An aspartate on an acidic helix, with aromatic and aliphatic side chains close by, marks this site on DNA-damage-inducible protein I from Photobacterium damselae. The binder is a nanobody of 119 residues. All structures and binding effects here come from computation, not measurement.

Target sequence: MLRIDLQIPKEGAGLPKDGIELIESELDHRIHCRWPDALIRVRRGTNTNLSISGTVKDEKEAISQIIEEMFDEAADWLYVQ

Starting nanobody: QVQLQESGGGLVQAGGSLRLSCAASGFTGTFENMGWYRQAPGKEREFVAAIKSDGRPNYADSVKGRFTISRDNAKNTVYLQMNSLKPEDTAVYYCAAYYVSESAVHLYWGQGTQVTVSS

Co-folded model of the target and the binder:
Amino acid sequence: MLRIDLQIPKEGAGLPKDGIELIESELDHRIHCRWPDALIRVRRGTNTNLSISGTVKDEKEAISQIIEEMFDEAADWLYVQ
Amino acid sequence: QVQLQESGGGLVQAGGSLRLSCAASGFTGTFENMGWYRQAPGKEREFVAAIKSDGRPNYADSVKGRFTISRDNAKNTVYLQMNSLKPEDTAVYYCAAYYVSESAVHLYWGQGTQVTVSS
Repeated sequence: MLRIDLQIPKEGAGLPKDGIELIESELDHRIHCRWPDALIRVRRGTNTNLSISGTVKDEKEAISQIIEEMFDEAADWLYVQ
Repeated sequence: QVQLQESGGGLVQAGGSLRLSCAASGFTGTFENMGWYRQAPGKEREFVAAIKSDGRPNYADSVKGRFTISRDNAKNTVYLQMNSLKPEDTAVYYCAAYYVSESAVHLYWGQGTQVTVSS
């Protein structure tokens, strides 16, 4: 089972008030188009961490590229008011 | 270790111009996104401008037509040209950058530079 865990630091990240919910919603949208059963968790913590498990190398690379594009486009979804 | 350092802030008369720079040190890759955010006293930090790795910019409505963002990927540096400055542009301006690696999503922030626009 595909699992994606993303941890964002509490301090120094500079996220808007609902930033964690926005990140989780955007990641959920982009991933569930192709992997509808993926387990996705975004949380705050002490350190930054990204863990992609329960899949094979080629899919892990594709998921990583989706996450790269997501944050390349961060101004489109993270700070929209 | 990665550090972002802003420069170019200061005091300027309304209608004037300033150019902000933000250089990354301790980093050899290319950031996915680099941008500028600002915070006035007692207010939340707000988006100003961001630029994608391919150079396409995004702007807050309040700065469109007055501010221009650009980046130099070889120097890991982002710039903000601020023209036609208004007193309401007074804030601490923060540089931000995003980098996605195999094991983390990195969000980096600078210490900020003060911009003060007097009437």

Numbering runs sequentially along each chain and follows no antibody scheme. The aspartate is the target's D72, and the binder meets it with E32 and N33 in CDR1 and with K52 and S53 in CDR2. In the third binding loop, CDR3, the binder's Y98, V100 and V105 gather around the target's F71, while framework residues Y37 and F47 rest against the target's Y79. Each design is made from and compared with the working design, the best so far, which at first is the starting nanobody.

Q: In your opinion, do A104→T and V105→D together push the binder's predicted affinity up or down?

A: Down, and a long way. In the working design, A104 rests on the target's T48, while V105 lies against the target's L6 and F71 and hydrogen-bonds to T48 through its backbone. The variant has no reliable bound position. A charge among hydrophobic side chains is probably costly, but this pair cannot separate the two changes.

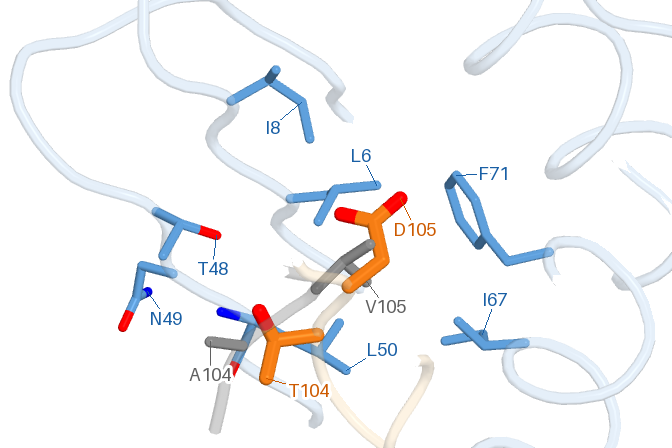
V105→D and A104→T are laid onto the earlier pose, with old side chains gray, new ones orange, and target residues including L6, T48 and F71 blue. Each close-up shows one of several predicted models, with close polar atoms joined by dashes; some don't hold up in repeat predictions, and the text doesn't count them.

Q: Does N33→H compromise predicted binding relative to the working design?

A: Yes, severely. The binder's N33 sits against the target's D72 and hydrogen-bonds to its backbone, whereas the histidine variant cannot be placed with confidence. A backbone partner has little freedom to adjust, so the larger ring may be unable to reproduce the amide's geometry.

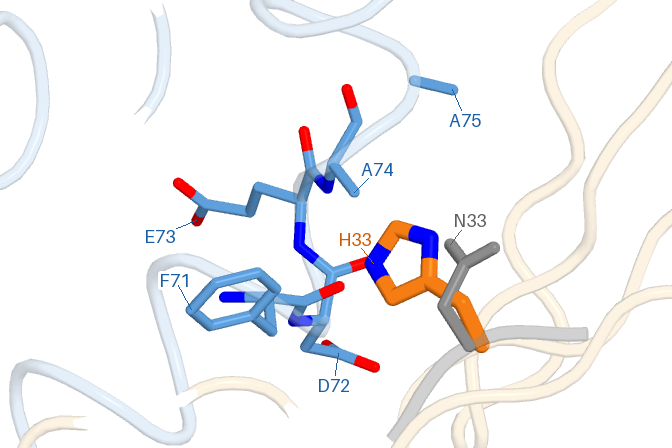
N33→H is overlaid on the earlier pose beside target residues F71 through A75.

Q: Are N33→L and A104→W expected to strengthen the binder's hold on the target?

A: No, predicted binding gets much weaker, and no clear pose emerges. Leucine cannot make N33's side-chain hydrogen bond to the target's D72, and tryptophan adds great bulk where alanine meets the target's T48. Either could be responsible.

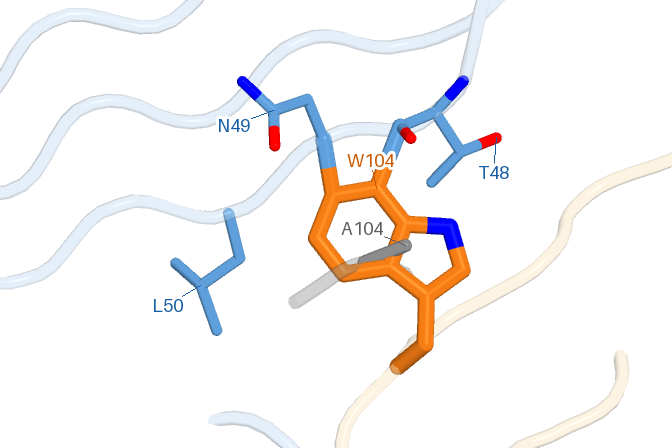
A104→W is shown with target residues T48, N49 and L50.

Q: Would you keep the H106→K design or drop it?

A: Drop it; predicted binding suffers badly. H106 in CDR3 only grazes the target's T48, yet replacing its ring with a flexible, charged chain leaves the binder's placement uncertain. The contacts do not explain so large a loss.

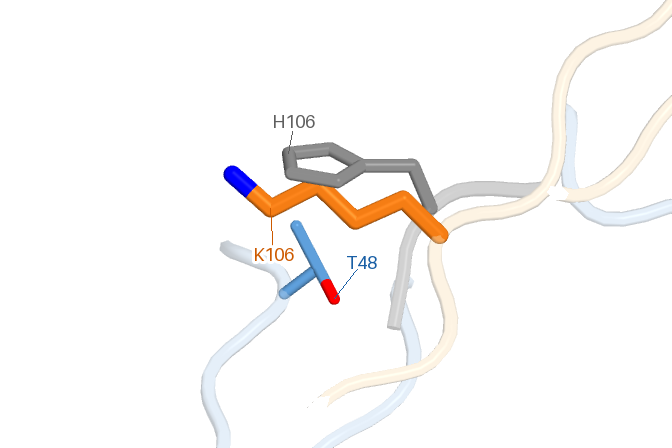
H106→K is laid onto the earlier pose next to the target's T48.

Q: If the binder carries A104→T alone, does its modelled binding get stronger?

A: No, it weakens sharply instead. Alanine fits against the target's T48, but threonine yields no dependable pose. The binder's S103 and V105, on either side, make backbone hydrogen bonds to the target's L50 and T48, so a branched side chain may crowd this closely paired stretch. This change alone could account for the first design's loss.

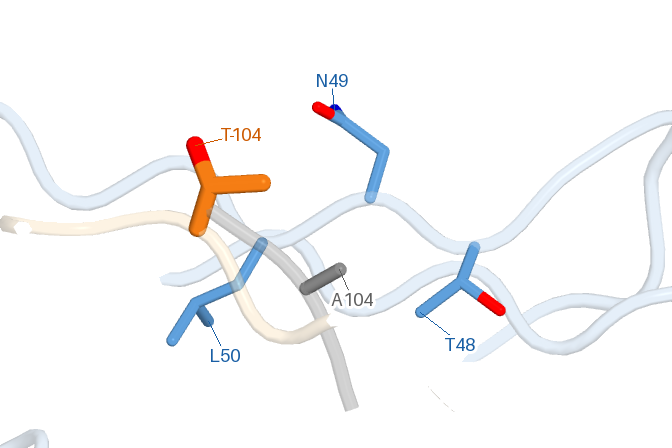
A104→T appears beside target residues T48, N49 and L50.

Q: Which way do you think K52→L and S53→D move the computed affinity?

A: Steeply down, with no settled pose. In the working design, K52 lies against the target's D72 and E73, and the backbone of S53 hydrogen-bonds to D72. Together the changes remove a positive charge and add a negative one beside an acidic helix, which suggests repulsion.

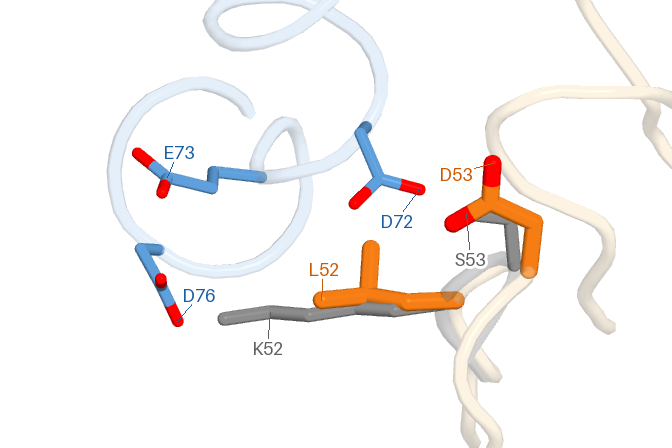
K52→L and S53→D are overlaid on the earlier pose with target residues D72, E73 and D76.

Q: Do S53→D and Y98→R compromise predicted binding?

A: Yes, heavily, and the model cannot place the variant reliably. The binder's Y98 contacts the target's F71, A74 and L78 and hydrogen-bonds to Y79, a setting that probably suits a ring better than a charged chain. Aspartate again brings negative charge near the target's D72, so neither change can take the blame alone.

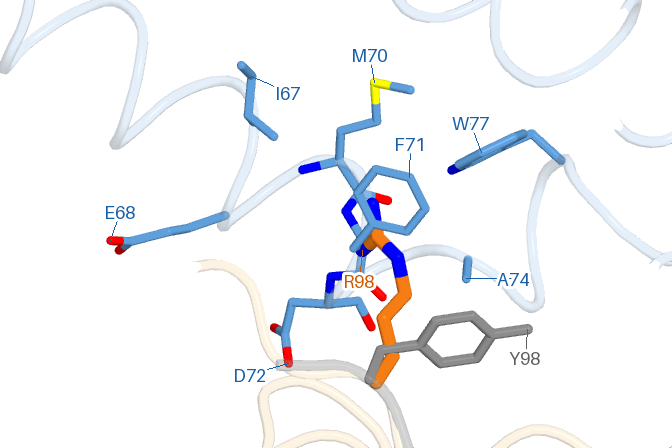
Y98→R is laid onto the earlier pose among target residues including F71, D72 and A74.

Q: Do K52→R and S101→I strengthen the binder's modelled grip?

A: No, it gets far weaker, and the pose becomes doubtful. Arginine keeps lysine's charge near the target's D72 and E73 but has a broader tip. Isoleucine puts hydrophobic bulk in CDR3, where serine merely brushes the target's L50. These contacts do not reveal which change matters.

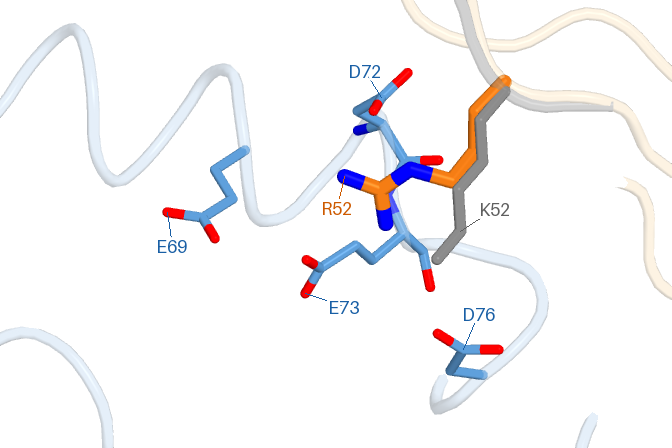
K52→R is overlaid on the earlier pose near target residues E69, D72, E73 and D76.

Q: Would you keep or drop a design with V100→H?

A: Drop it; expected binding falls greatly. The binder's V100 nestles against I67, E68 and F71 on the target helix, while histidine gives no trustworthy pose. Its wider, more polar ring probably fits poorly in a space that accommodates valine.

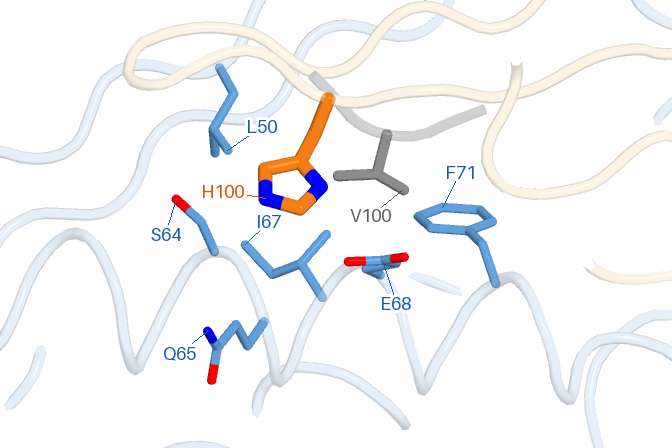
V100→H is shown with target residues including I67, E68 and F71.

Q: If the binder carries A50→V and N58→D, is it predicted to bind more strongly?

A: No, much more weakly, and without a well-defined pose. In CDR2, A50 just reaches the target's A75, while N58 rests on A75 and hydrogen-bonds to the target's D76. Aspartate replaces a hydrogen-bond donor with a like charge facing D76, and valine may add crowding. Their separate effects are unknown.

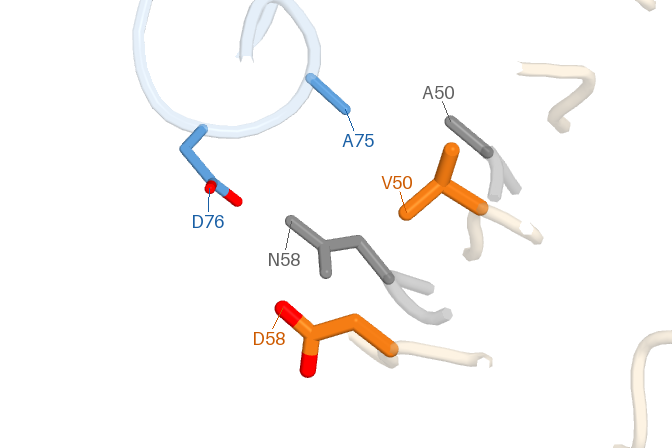
N58→D and A50→V appear with target residues A75 and D76.

Q: Would you say A104→L and V105→W push predicted affinity up or down?

A: Far down. Both changes enlarge CDR3 side chains that already meet the target, A104 at T48 and V105 at L6 and F71. No convincing complex results, perhaps because the combined bulk holds the loop too far away to make its backbone hydrogen bonds.

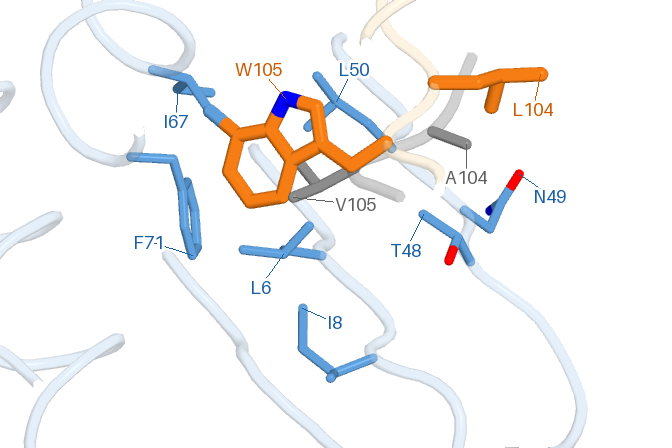
V105→W and A104→L are shown among target residues including L6, T48 and F71.

Q: Does V100→M compromise computed binding relative to the working design?

A: Yes, by a wide margin. Valine's fit against the target's I67, E68 and F71 gives way to an uncertain placement. Methionine is hydrophobic too, so taken with the histidine result, this suggests that the position needs valine's compact shape.

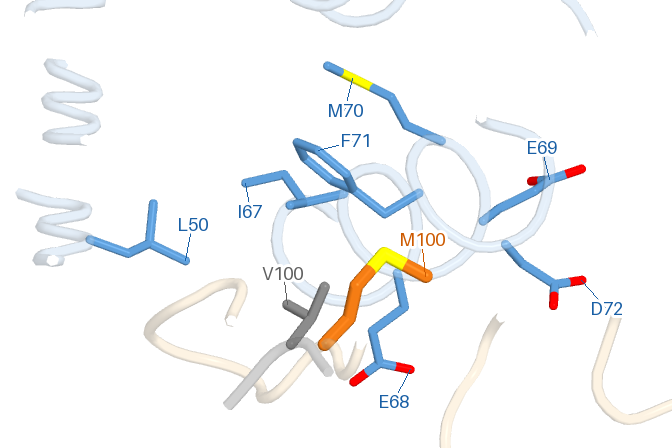
V100→M is laid onto the earlier pose near target residues including I67, E68 and F71.

Q: Do E32→M and S101→D strengthen the binder's predicted hold?

A: Yes, they strengthen it, and this becomes the working design. The binder's E32 lies against the target's E68 and D72, with its negative charge close to that of E68. Methionine keeps both contacts without the charge, and the binder's N33 gains a backbone hydrogen bond to D72. D101, like the serine, only skims the target's L50. Relief of repulsion is a plausible reason, though neither change is tested alone.

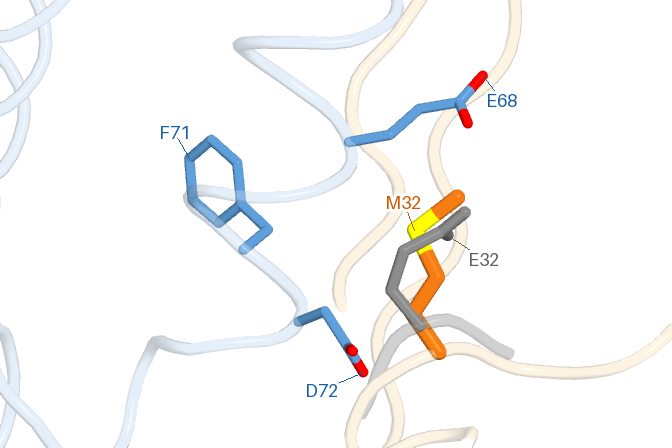
E32→M is shown with target residues E68, F71 and D72.

Q: Would you keep a design with M32→Y and A104→T, or drop it?

A: Drop it; modelled binding suffers greatly and the pose is unresolved. Tyrosine puts a rigid ring where methionine lies along the target's E68 and D72, and threonine again adds a branch by the target's T48. Since A104→T is already damaging on its own, this says little about tyrosine.

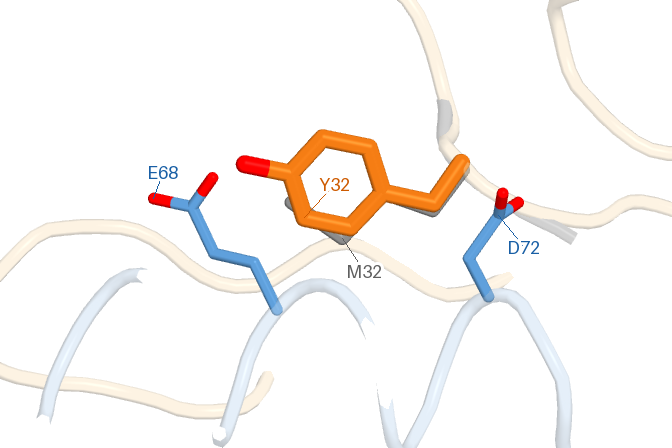
M32→Y is overlaid on the earlier pose beside target residues E68 and D72.

Q: If the binder carries D101→L, does its predicted binding get stronger?

A: No, it weakens drastically, leaving no reliable pose. D101 hardly meets the target's L50, so direct contacts do not explain this. Serine and aspartate are both tolerated here, whereas leucine and isoleucine appear only in poorly ranked designs. The loop may need a small polar residue to keep its shape.

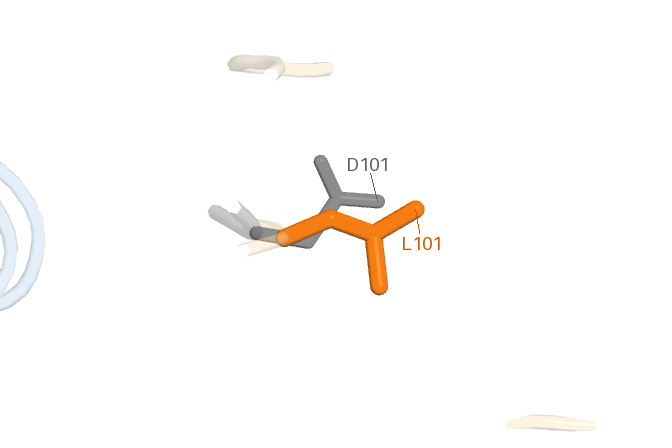
D101→L is shown with no target residue near enough to draw.

Q: What is your view: do S53→V and V105→I send expected affinity up or down?

A: Down, by a lot, and the binder's position becomes unclear. In the working design, S53 hydrogen-bonds to the target's D72 through both backbone and side chain, and valine lacks the hydroxyl for the latter. Isoleucine adds a carbon where V105 meets the target's L6 and F71. The cause could be the lost bond, crowding or both.

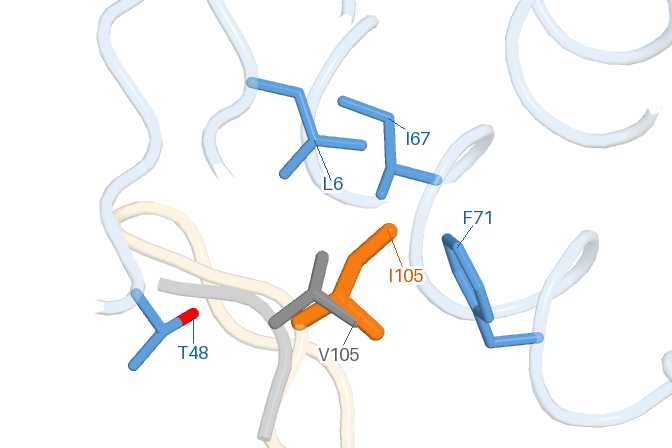
V105→I is laid onto the earlier pose with target residues L6, T48, I67 and F71.

Q: Does S53→R compromise predicted binding relative to the working design?

A: No, it is a large improvement, and the change is kept. Arginine retains the backbone hydrogen bond to the target's D72, lies against that residue, and replaces serine's side-chain hydrogen bond with salt bridges to the target's E68 and D72. The binder's Y98 also regains its hydrogen bond to the target's Y79. A long, positive side chain seems well suited to acids that sit a helical turn apart.

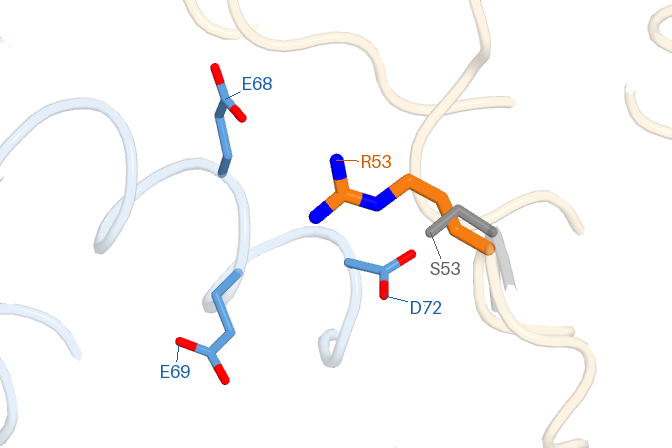
S53→R is shown with target residues E68, E69 and D72.

The best design of the series carries E32→M, S53→R and S101→D. It ranks far above the starting nanobody in predicted binding, and its interface is modelled with confidence.

Final nanobody: QVQLQESGGGLVQAGGSLRLSCAASGFTGTFMNMGWYRQAPGKEREFVAAIKRDGRPNYADSVKGRFTISRDNAKNTVYLQMNSLKPEDTAVYYCAAYYVDESAVHLYWGQGTQVTVSS

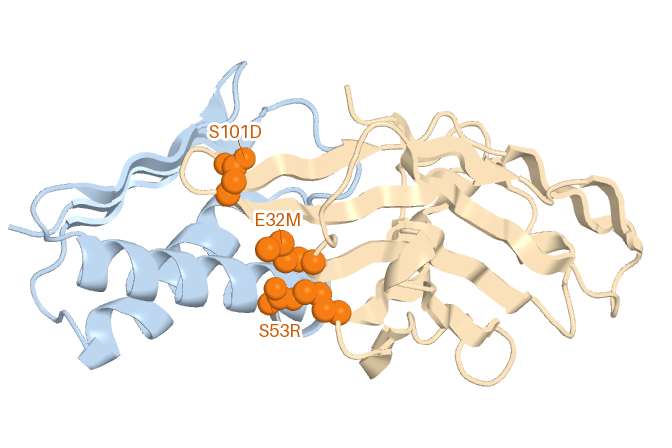
The final complex has the target in pale blue and the binder in pale orange, with the side chains that differ from the start as orange spheres.

Along the target's acidic helix, the predictions favor a binder that offers positive or neutral side chains. The binder's R53 bridges E68 and D72, K52 forms a salt bridge with D76, and uncharged M32 rests on E68 and D72. The amides of the binder's N33 and N58 supply hydrogen bonds to the backbone of D72 and to D76. Designs that put aspartate at position 53 or 58 fare poorly, though each carries another change too.

Around the target's F71 and Y79, the predictions favor an aromatic Y98 and compact valines at binder positions 100 and 105, supported by framework Y37 and F47. They also favor a small alanine at 104, where the CDR3 backbone pairs with the target's T48 and L50, a small polar residue at 101, and histidine over lysine at 106. The main things to avoid appear to be extra bulk in this closely fitted loop and negative charge facing the acidic helix.